Target, a bacterial N-acetyltransferase: MKFEQAGNGYIAKNDKGDKVAEITYSPAGEKFVIADHTYVSKELEGQGIAGKILDHLVAEMDKQGKKIMPLCPYVVRKFEKEPEKYDFINYNKHK

Starting design, a 77-residue minibinder: SMREYERYLKKFIKKYKRIRSKLSEEQRKTAEEFIKLMKKLGKLEYLELIKRAISIKDNDFLILFLKAAIIAVKDEN

Modelled complex:
């Protein structure tokens, strides 16, 4: 699945051009972003798409030297459940 | 642009005035602190925070967002 930048976020589209997944962030200065929204369409639920789009955001913020403050419920839960994978990027672990 | 910053900050202040009667005292303090900080600093890099704050419809989530934004802005300044 291919993720495209769309403003302050990344989206995936189906073959019809409909947005089927999205993660958005709010830039908060130079050091980090607030991950404020995650969406996956009902047709893609249960396929791990939210985790894949989160990992795309993580890779892109890491390239930019930025941390992620988790705010949307999905990102909060993933950072809590998988600290060994996400602590390096989690703003709350790097104050 | 700074014109855009000021326009969106005024828009958020108008939104706050419409919802403040539905907020707790602690939530009001959070929203007012955010407004004060955006007025004090006036930095274009925070425009997207203001735009997002305007777009959030759930008041409780809005306050959580503003708390995160305040932490972020204070950490940078």
């Amino acid at each position: 699945m291919k993720f495209e930048q769309a403003g302050n976020g990344y989206i995936a589209k189906n073959d019809k051009g409909d947005k089927v997944a999205e993660i958005t962030y709010s830039p908060a200065g130079e050091k980090f972003v607030i991950a404020d929204h995650t969406y996956v369409s009902k047709e893609l639920e249960g396929q791990g798409i939210a985790g894949k789009i989160l990992d795309h955001l993580v890779a892109e913020m890491d390239k930019q030297g930025k941390k992620i403050m988790p705010l949307c419920p999905y990102v909060v839960r993933k950072f809590e459940k998988e600290p060994e994978k996400y602590d390096f990027i989690n703003y709350n672990k790097h104050k | 642009s700074m014109r855009e910053y000021e326009r969106y900050l005024k828009k958020f202040i108008k939104k706050y005035k419409r919802i403040r009667s539905k907020l707790s005292e602690e939530q009001r303090k959070t929203a007012e602190e955010f407004i004060k900080l955006m007025k004090k600093l006036g930095k274009l890099e925070y425009l997207e925070l203001i735009k997002r704050a305007i777009s959030i419809k759930d008041n409780d989530f809005l306050i959580l967002f503003l708390k995160a934004a305040i932490i972020a802005v204070k950490d940078e300044n």

The site spans target strands carrying Ser26, Pro27, Phe32, Ile34, Asp36 and Met69, the loop from Ala28 to Lys31, and nearby Asn8, Leu71 and Tyr91. The binder meets this surface with its third and fourth helices. All structures and binding outcomes described here come from prediction, and none has been measured.

## Design 1: p.Ile50Leu

Binder Ile50, in helix 3, makes no sustained contact with the target. Replacing it with leucine leaves predicted binding about the same. Leu50 also stays off the interface, which probably explains the indifference. The starting sequence remains the working design.

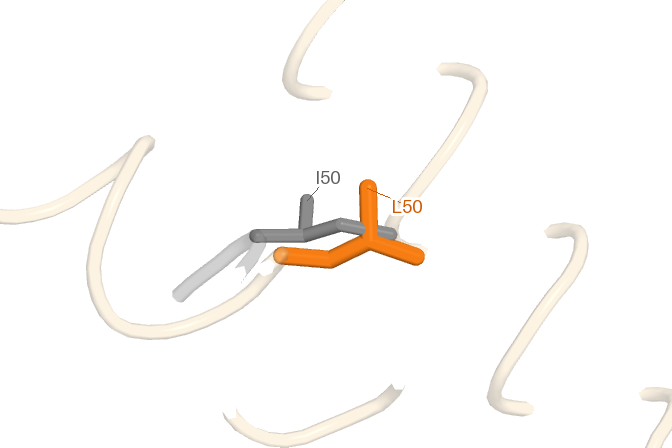
The p.Ile50Leu substitution, with the old side chain gray and the new one orange; target residues, blue in close-ups, are too distant to be drawn here. Here and below, any dashes link polar atoms that lie close in one sampled model; the text goes by what most predictions agree on, which may be fewer bonds.

## Design 2: p.Leu49Arg

Binder Leu49, in helix 3, rests against target Ala28. Arginine here is predicted to impair binding, and the complex can no longer be modelled with confidence. A long, charged side chain probably suits this small nonpolar contact poorly. Leucine stays.

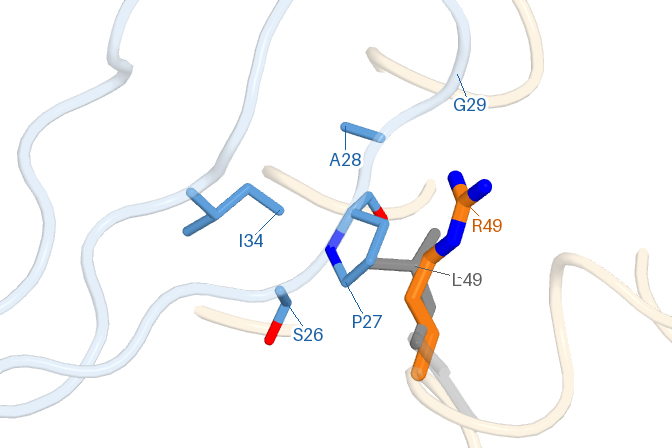
The p.Leu49Arg substitution beside target Ser26, Pro27, Ala28, Gly29 and Ile34.

## Design 3: p.Glu48Gln

In helix 3, binder Glu48 hydrogen-bonds to target Asn8 and lies against target Pro27. Its neutral counterpart, glutamine, is expected to have little effect on affinity. Gln48 only grazes those residues, suggesting that neither the charge nor the hydrogen bond contributes much. The working design keeps Glu48.

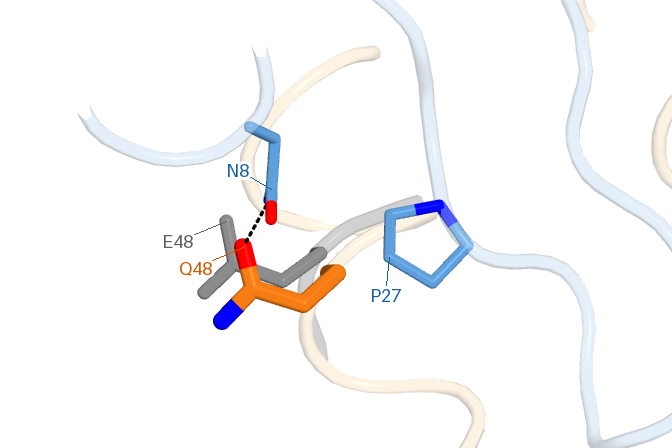
The p.Glu48Gln substitution with target Asn8 and Pro27.

## Design 4: p.Glu76Thr

Near the end of helix 4, binder Glu76 touches target Gly29 and hydrogen-bonds to the backbone of target Lys31. With threonine, predicted binding is essentially unchanged. The shorter side chain leans against target Lys31 without the hydrogen bond, so that bond appears dispensable. The substitution is not kept.

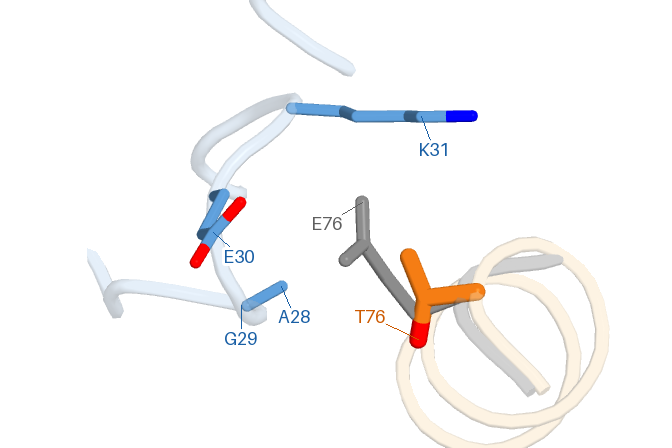
The p.Glu76Thr substitution beside target Ala28, Gly29, Glu30 and Lys31.

## Design 5: p.Glu76Arg

This substitution reverses the charge of binder Glu76, next to target Gly29 and Lys31. Expected affinity stays about level. Arg76 finds no lasting partner. Elsewhere, binder Ala72 gains contact with target Ala28 and binder Asp75 forms a salt bridge with target Lys31, while binder Glu48 and Leu49 lose their contacts with target Pro27 and Ala28, respectively. Gains along helix 4 may offset losses along helix 3. The working design is unchanged.

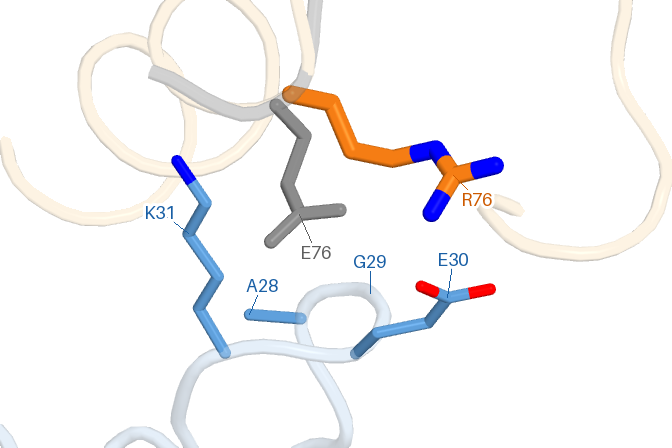
The p.Glu76Arg substitution with the target stretch from Ala28 to Lys31.

## Design 6: p.Ile71Glu

Binder Ile71, in helix 4, makes nonpolar contact with target Met69 and Tyr91. Glutamate in its place is predicted to improve binding. Glu71 still lies against target Tyr91 and adds a salt bridge with target Lys95. Its methylene groups probably preserve some packing while the carboxylate reaches a complementary charge. This apparently outweighs the loss of binder Ala72's packing against target Phe32 and of binder Glu76's hydrogen bond to the target Lys31 backbone. Glu71 enters the working design.

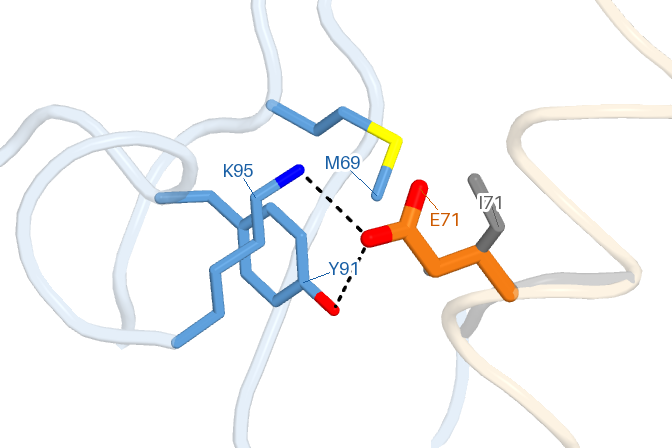
The p.Ile71Glu substitution among target Met69, Tyr91 and Lys95.

## Design 7: p.Leu49Val

Binder Leu49, in contact with target Ala28, becomes the shorter, beta-branched valine. Predicted binding is weaker. Val49 still reaches target Ala28, but contacts shift along helix 4: binder Glu71 no longer rests on target Tyr91, and binder Glu76 trades target Gly29 for Phe32. Taken with the arginine result, this suggests that leucine's nonpolar character and shape help seat the binder. Leu49 is retained.

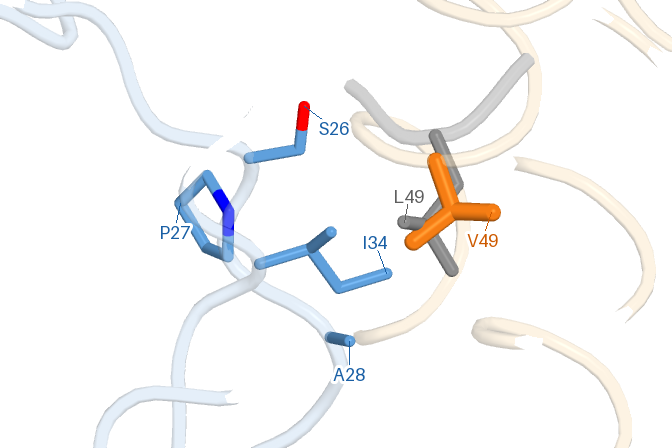
The p.Leu49Val substitution near target Ser26, Pro27, Ala28 and Ile34.

## Design 8: p.Glu76Asp

In the working design, binder Glu76 now touches target Gly29 and hydrogen-bonds to the backbone of target Glu30, close to that residue's own negative charge. Shortening it to aspartate is expected to enhance affinity. Asp76 only skims the target from Ala28 to Phe32. Relief of repulsion is a possible reason, but an uncertain one, since threonine and arginine removed the negative charge without benefit, albeit before Glu71 was present. Asp76 is carried forward.

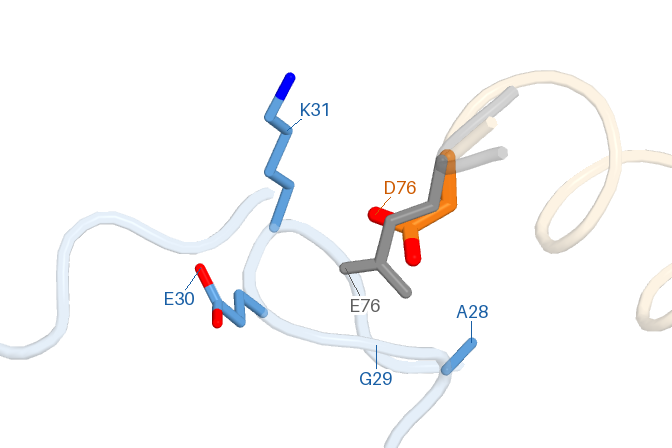
The p.Glu76Asp substitution alongside target Ala28, Gly29, Glu30 and Lys31.

## Design 9: p.Ala72Leu

Binder Ala72, in helix 4, makes only glancing contact with target Ala28, Phe32, Met69 and Tyr91. With leucine, predicted binding is much stronger. Leu72 fits against all of these and target Ile34 as well. Binder Asp75 gains packing against target Tyr91 and binder Asp76 against target Phe32, while binder Glu71 loses contact with target Met69. The likely explanation is that leucine fills a hydrophobic hollow that alanine's methyl group leaves mostly empty. Leu72 joins Glu71 and Asp76 in the working design.

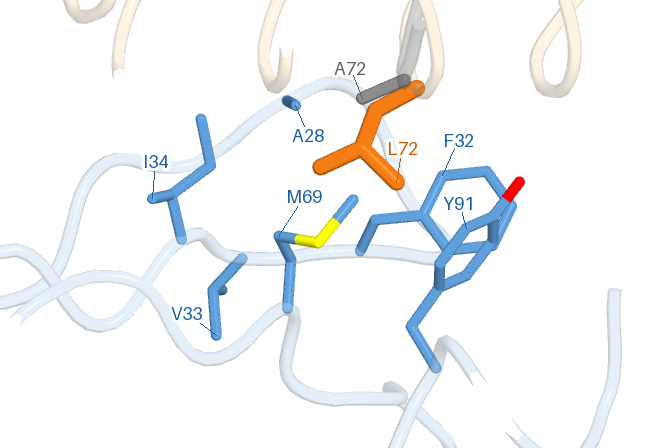
The p.Ala72Leu substitution with target Ala28, Phe32, Val33, Ile34, Met69 and Tyr91.

## Design 10: p.Arg52Glu

Binder Arg52, in helix 3, lies against target Asp36 and forms a salt bridge with it. Reversing the charge is expected to reduce affinity sharply. No reliable bound arrangement emerges, plausibly because an attractive pair gives way to carboxylates that repel each other. Arg52 stays.

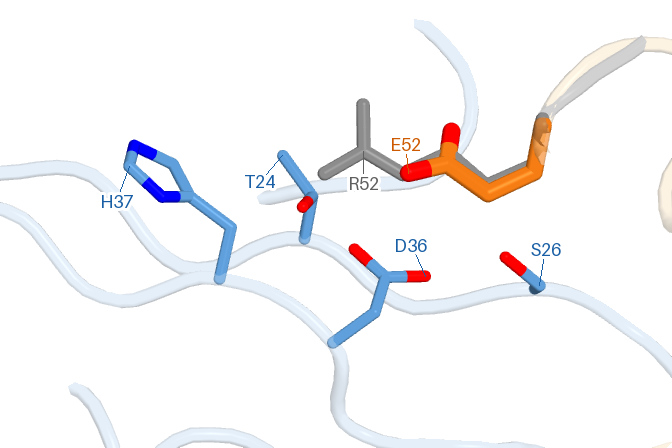
The p.Arg52Glu variant laid onto the working design's pose, with target Thr24, Ser26, Asp36 and His37.

## Design 11: p.Asp75Glu

In helix 4, binder Asp75 touches target Phe32 and Tyr91 and hydrogen-bonds to the tyrosine. Lengthening it to glutamate makes little difference to predicted binding. Glu75 keeps only the contact with target Phe32, while binder Glu71 takes up a hydrogen bond to target Tyr91. That handover may compensate for the loss. The working design retains Asp75.

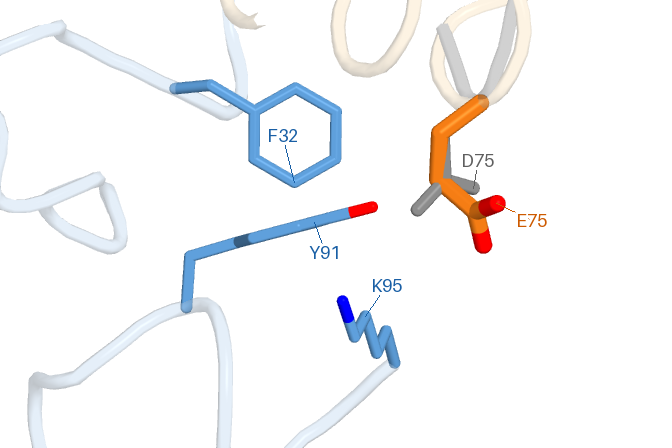
The p.Asp75Glu substitution near target Phe32, Tyr91 and Lys95.

## Design 12: p.Phe65Lys

Binder Phe65, in helix 4, sits across target Ser26, Ile34, Asp36 and Leu71. Lysine is predicted to impair binding severely, leaving the binder's placement uncertain. Although it could in principle pair with target Asp36, lysine probably cannot replace the broad ring over target Ile34 and Leu71, and burying its charge there would be costly. Phenylalanine is kept.

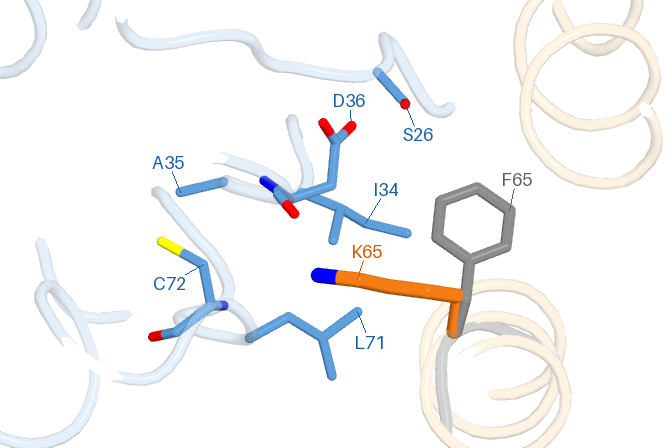
The p.Phe65Lys variant overlaid on the working design's pose, with target Ser26, Ile34, Ala35, Asp36, Leu71 and Cys72.

## Design 13: p.Asp76Tyr

Binder Asp76, now resting against target Phe32, is exchanged for a bulky tyrosine. Affinity is expected to remain similar. Tyr76 lies against target Lys31 instead, and binder Asp75 loses its own contact with target Phe32. The helix end seems to have room for a ring but little use for one. Asp76 remains.

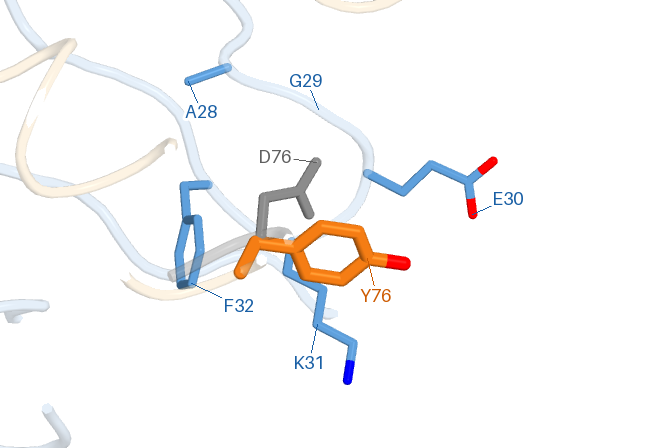
The p.Asp76Tyr substitution beside the target stretch from Ala28 to Phe32.

## Design 14: p.Arg52Asn

Binder Arg52, the salt-bridge partner of target Asp36, becomes the shorter, neutral asparagine. Predicted binding holds roughly steady. Asn52 hydrogen-bonds to target Ser26, which may make up for the lost bridge, so a positive charge does not appear essential here. The working design keeps arginine.

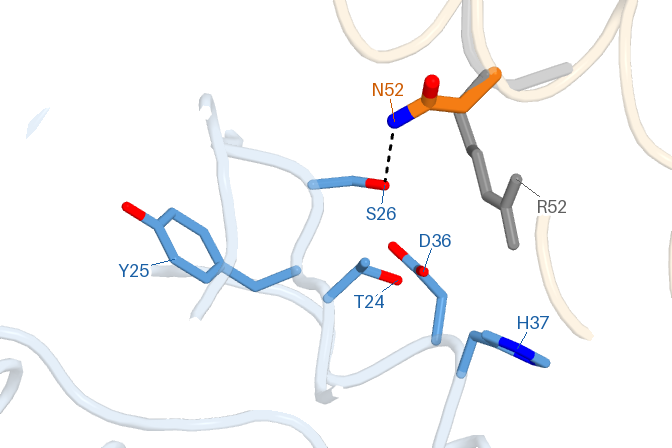
The p.Arg52Asn substitution with target Thr24, Tyr25, Ser26, Asp36 and His37.

## Design 15: p.Arg52Ser

Serine puts a small hydroxyl side chain where binder Arg52 reaches to target Asp36. Predicted binding is far weaker, and there is no dependable model of the complex. Loss of charge alone is an unlikely cause, given the asparagine result. Serine may simply be too short to engage either Asp36 or Ser26 on the target. It is not adopted.

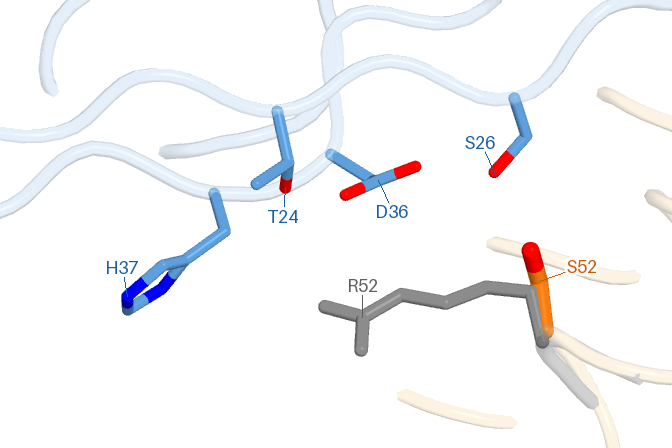
The p.Arg52Ser variant superimposed on the working design's pose, with target Thr24, Ser26, Asp36 and His37.

## Design 16: p.Ala69Gly

Binder Ala69, in helix 4, just brushes target Ile34. Removing its methyl group is predicted to leave binding much as it is. Gly69 has similarly faint contact with that residue, suggesting that the methyl adds little to the interface. Alanine stays in the working design.

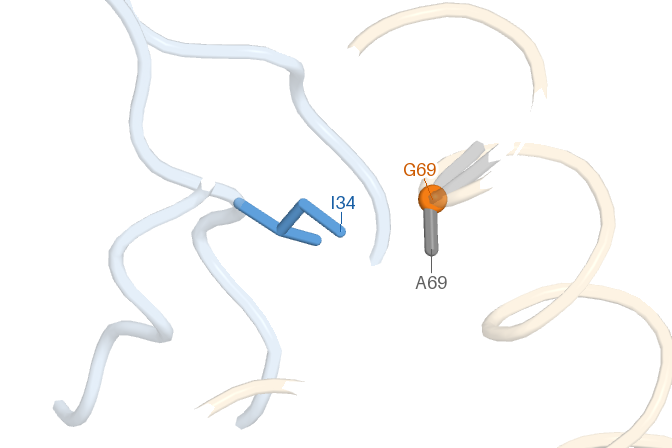
The p.Ala69Gly substitution next to target Ile34.

## Design 17: p.Arg52Lys

Lysine replaces binder Arg52, offering target Asp36 an amino group in place of a guanidinium. No appreciable change in affinity is expected. Lys52 keeps both the close contact and the salt bridge with that aspartate, so either long, positive side chain seems to serve. Arg52 is retained.

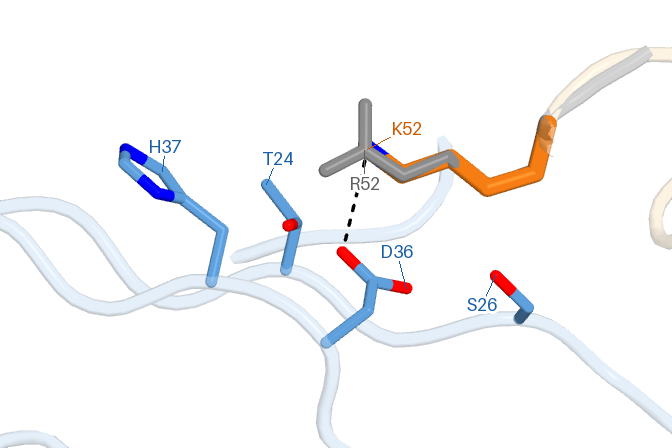
The p.Arg52Lys substitution near target Thr24, Ser26, Asp36 and His37.

## Design 18: p.Ala69Glu

Binder Ala69, in light contact with target Ile34, becomes glutamate. This is expected to reduce affinity greatly, and the binder cannot be placed with confidence. Since glycine is tolerated, the problem probably lies in what glutamate adds: bulk and charge in a tight space beside a hydrophobic residue. The substitution is not carried forward.

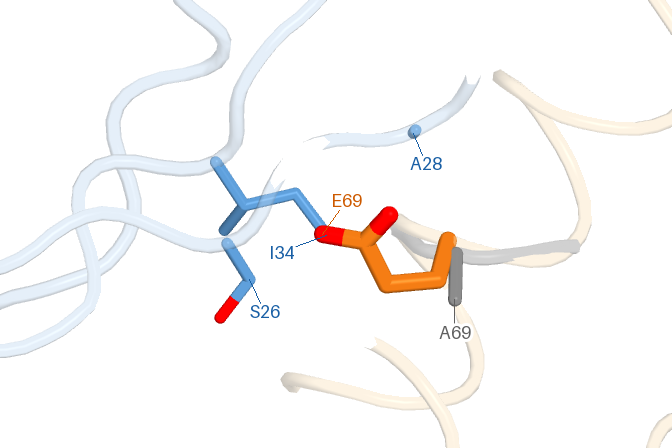
The p.Ala69Glu variant laid onto the working design's pose, with target Ser26, Ala28 and Ile34.

## The resulting design

The best design overall is p.Ile71Glu/p.Ala72Leu/p.Glu76Asp. Its predicted binding is much stronger than that of the starting design, and its interface is modelled with confidence.

Final sequence: SMREYERYLKKFIKKYKRIRSKLSEEQRKTAEEFIKLMKKLGKLEYLELIKRAISIKDNDFLILFLKAAIELVKDDN

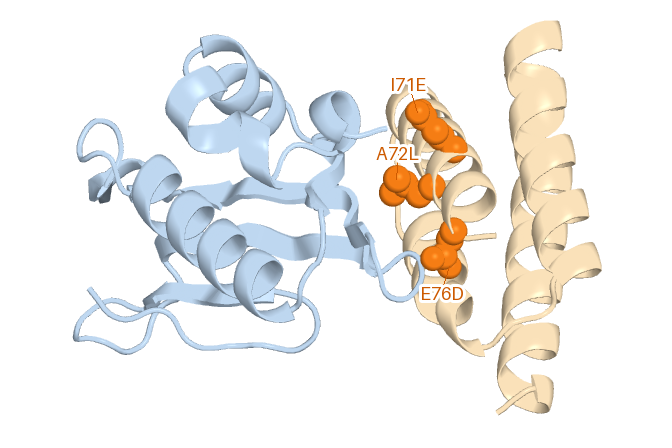
The whole final complex, with the target pale blue, the binder pale orange and the side chains that differ from the start as orange spheres.

## What this target wants

The predictions favor a hydrophobic face on binder helix 4. Leucine at position 72, the largest single gain, fills the space among target Ala28, Phe32, Ile34, Met69 and Tyr91. Binder Phe65 covers target Ile34 and Leu71, and binder position 69 does best small, as alanine or glycine. Binder Phe61 and Ala68 extend this face, though neither is tested by substitution. Toward the helix end, the models favor binder Glu71, paired with target Lys95, and accept either acidic residue at position 75. Binder position 76 is permissive, with aspartate preferred to glutamate and tyrosine about equal to aspartate.

On binder helix 3, the predictions favor Leu49 against target Pro27 and Ala28, while position 48 takes glutamate or glutamine. Binder position 52 appears to need a side chain that reaches a polar partner: arginine or lysine for target Asp36, or asparagine for target Ser26.

The binder changes to avoid are arginine or valine at position 49 and, with much larger predicted losses, glutamate or serine at 52, lysine at 65 and glutamate at 69.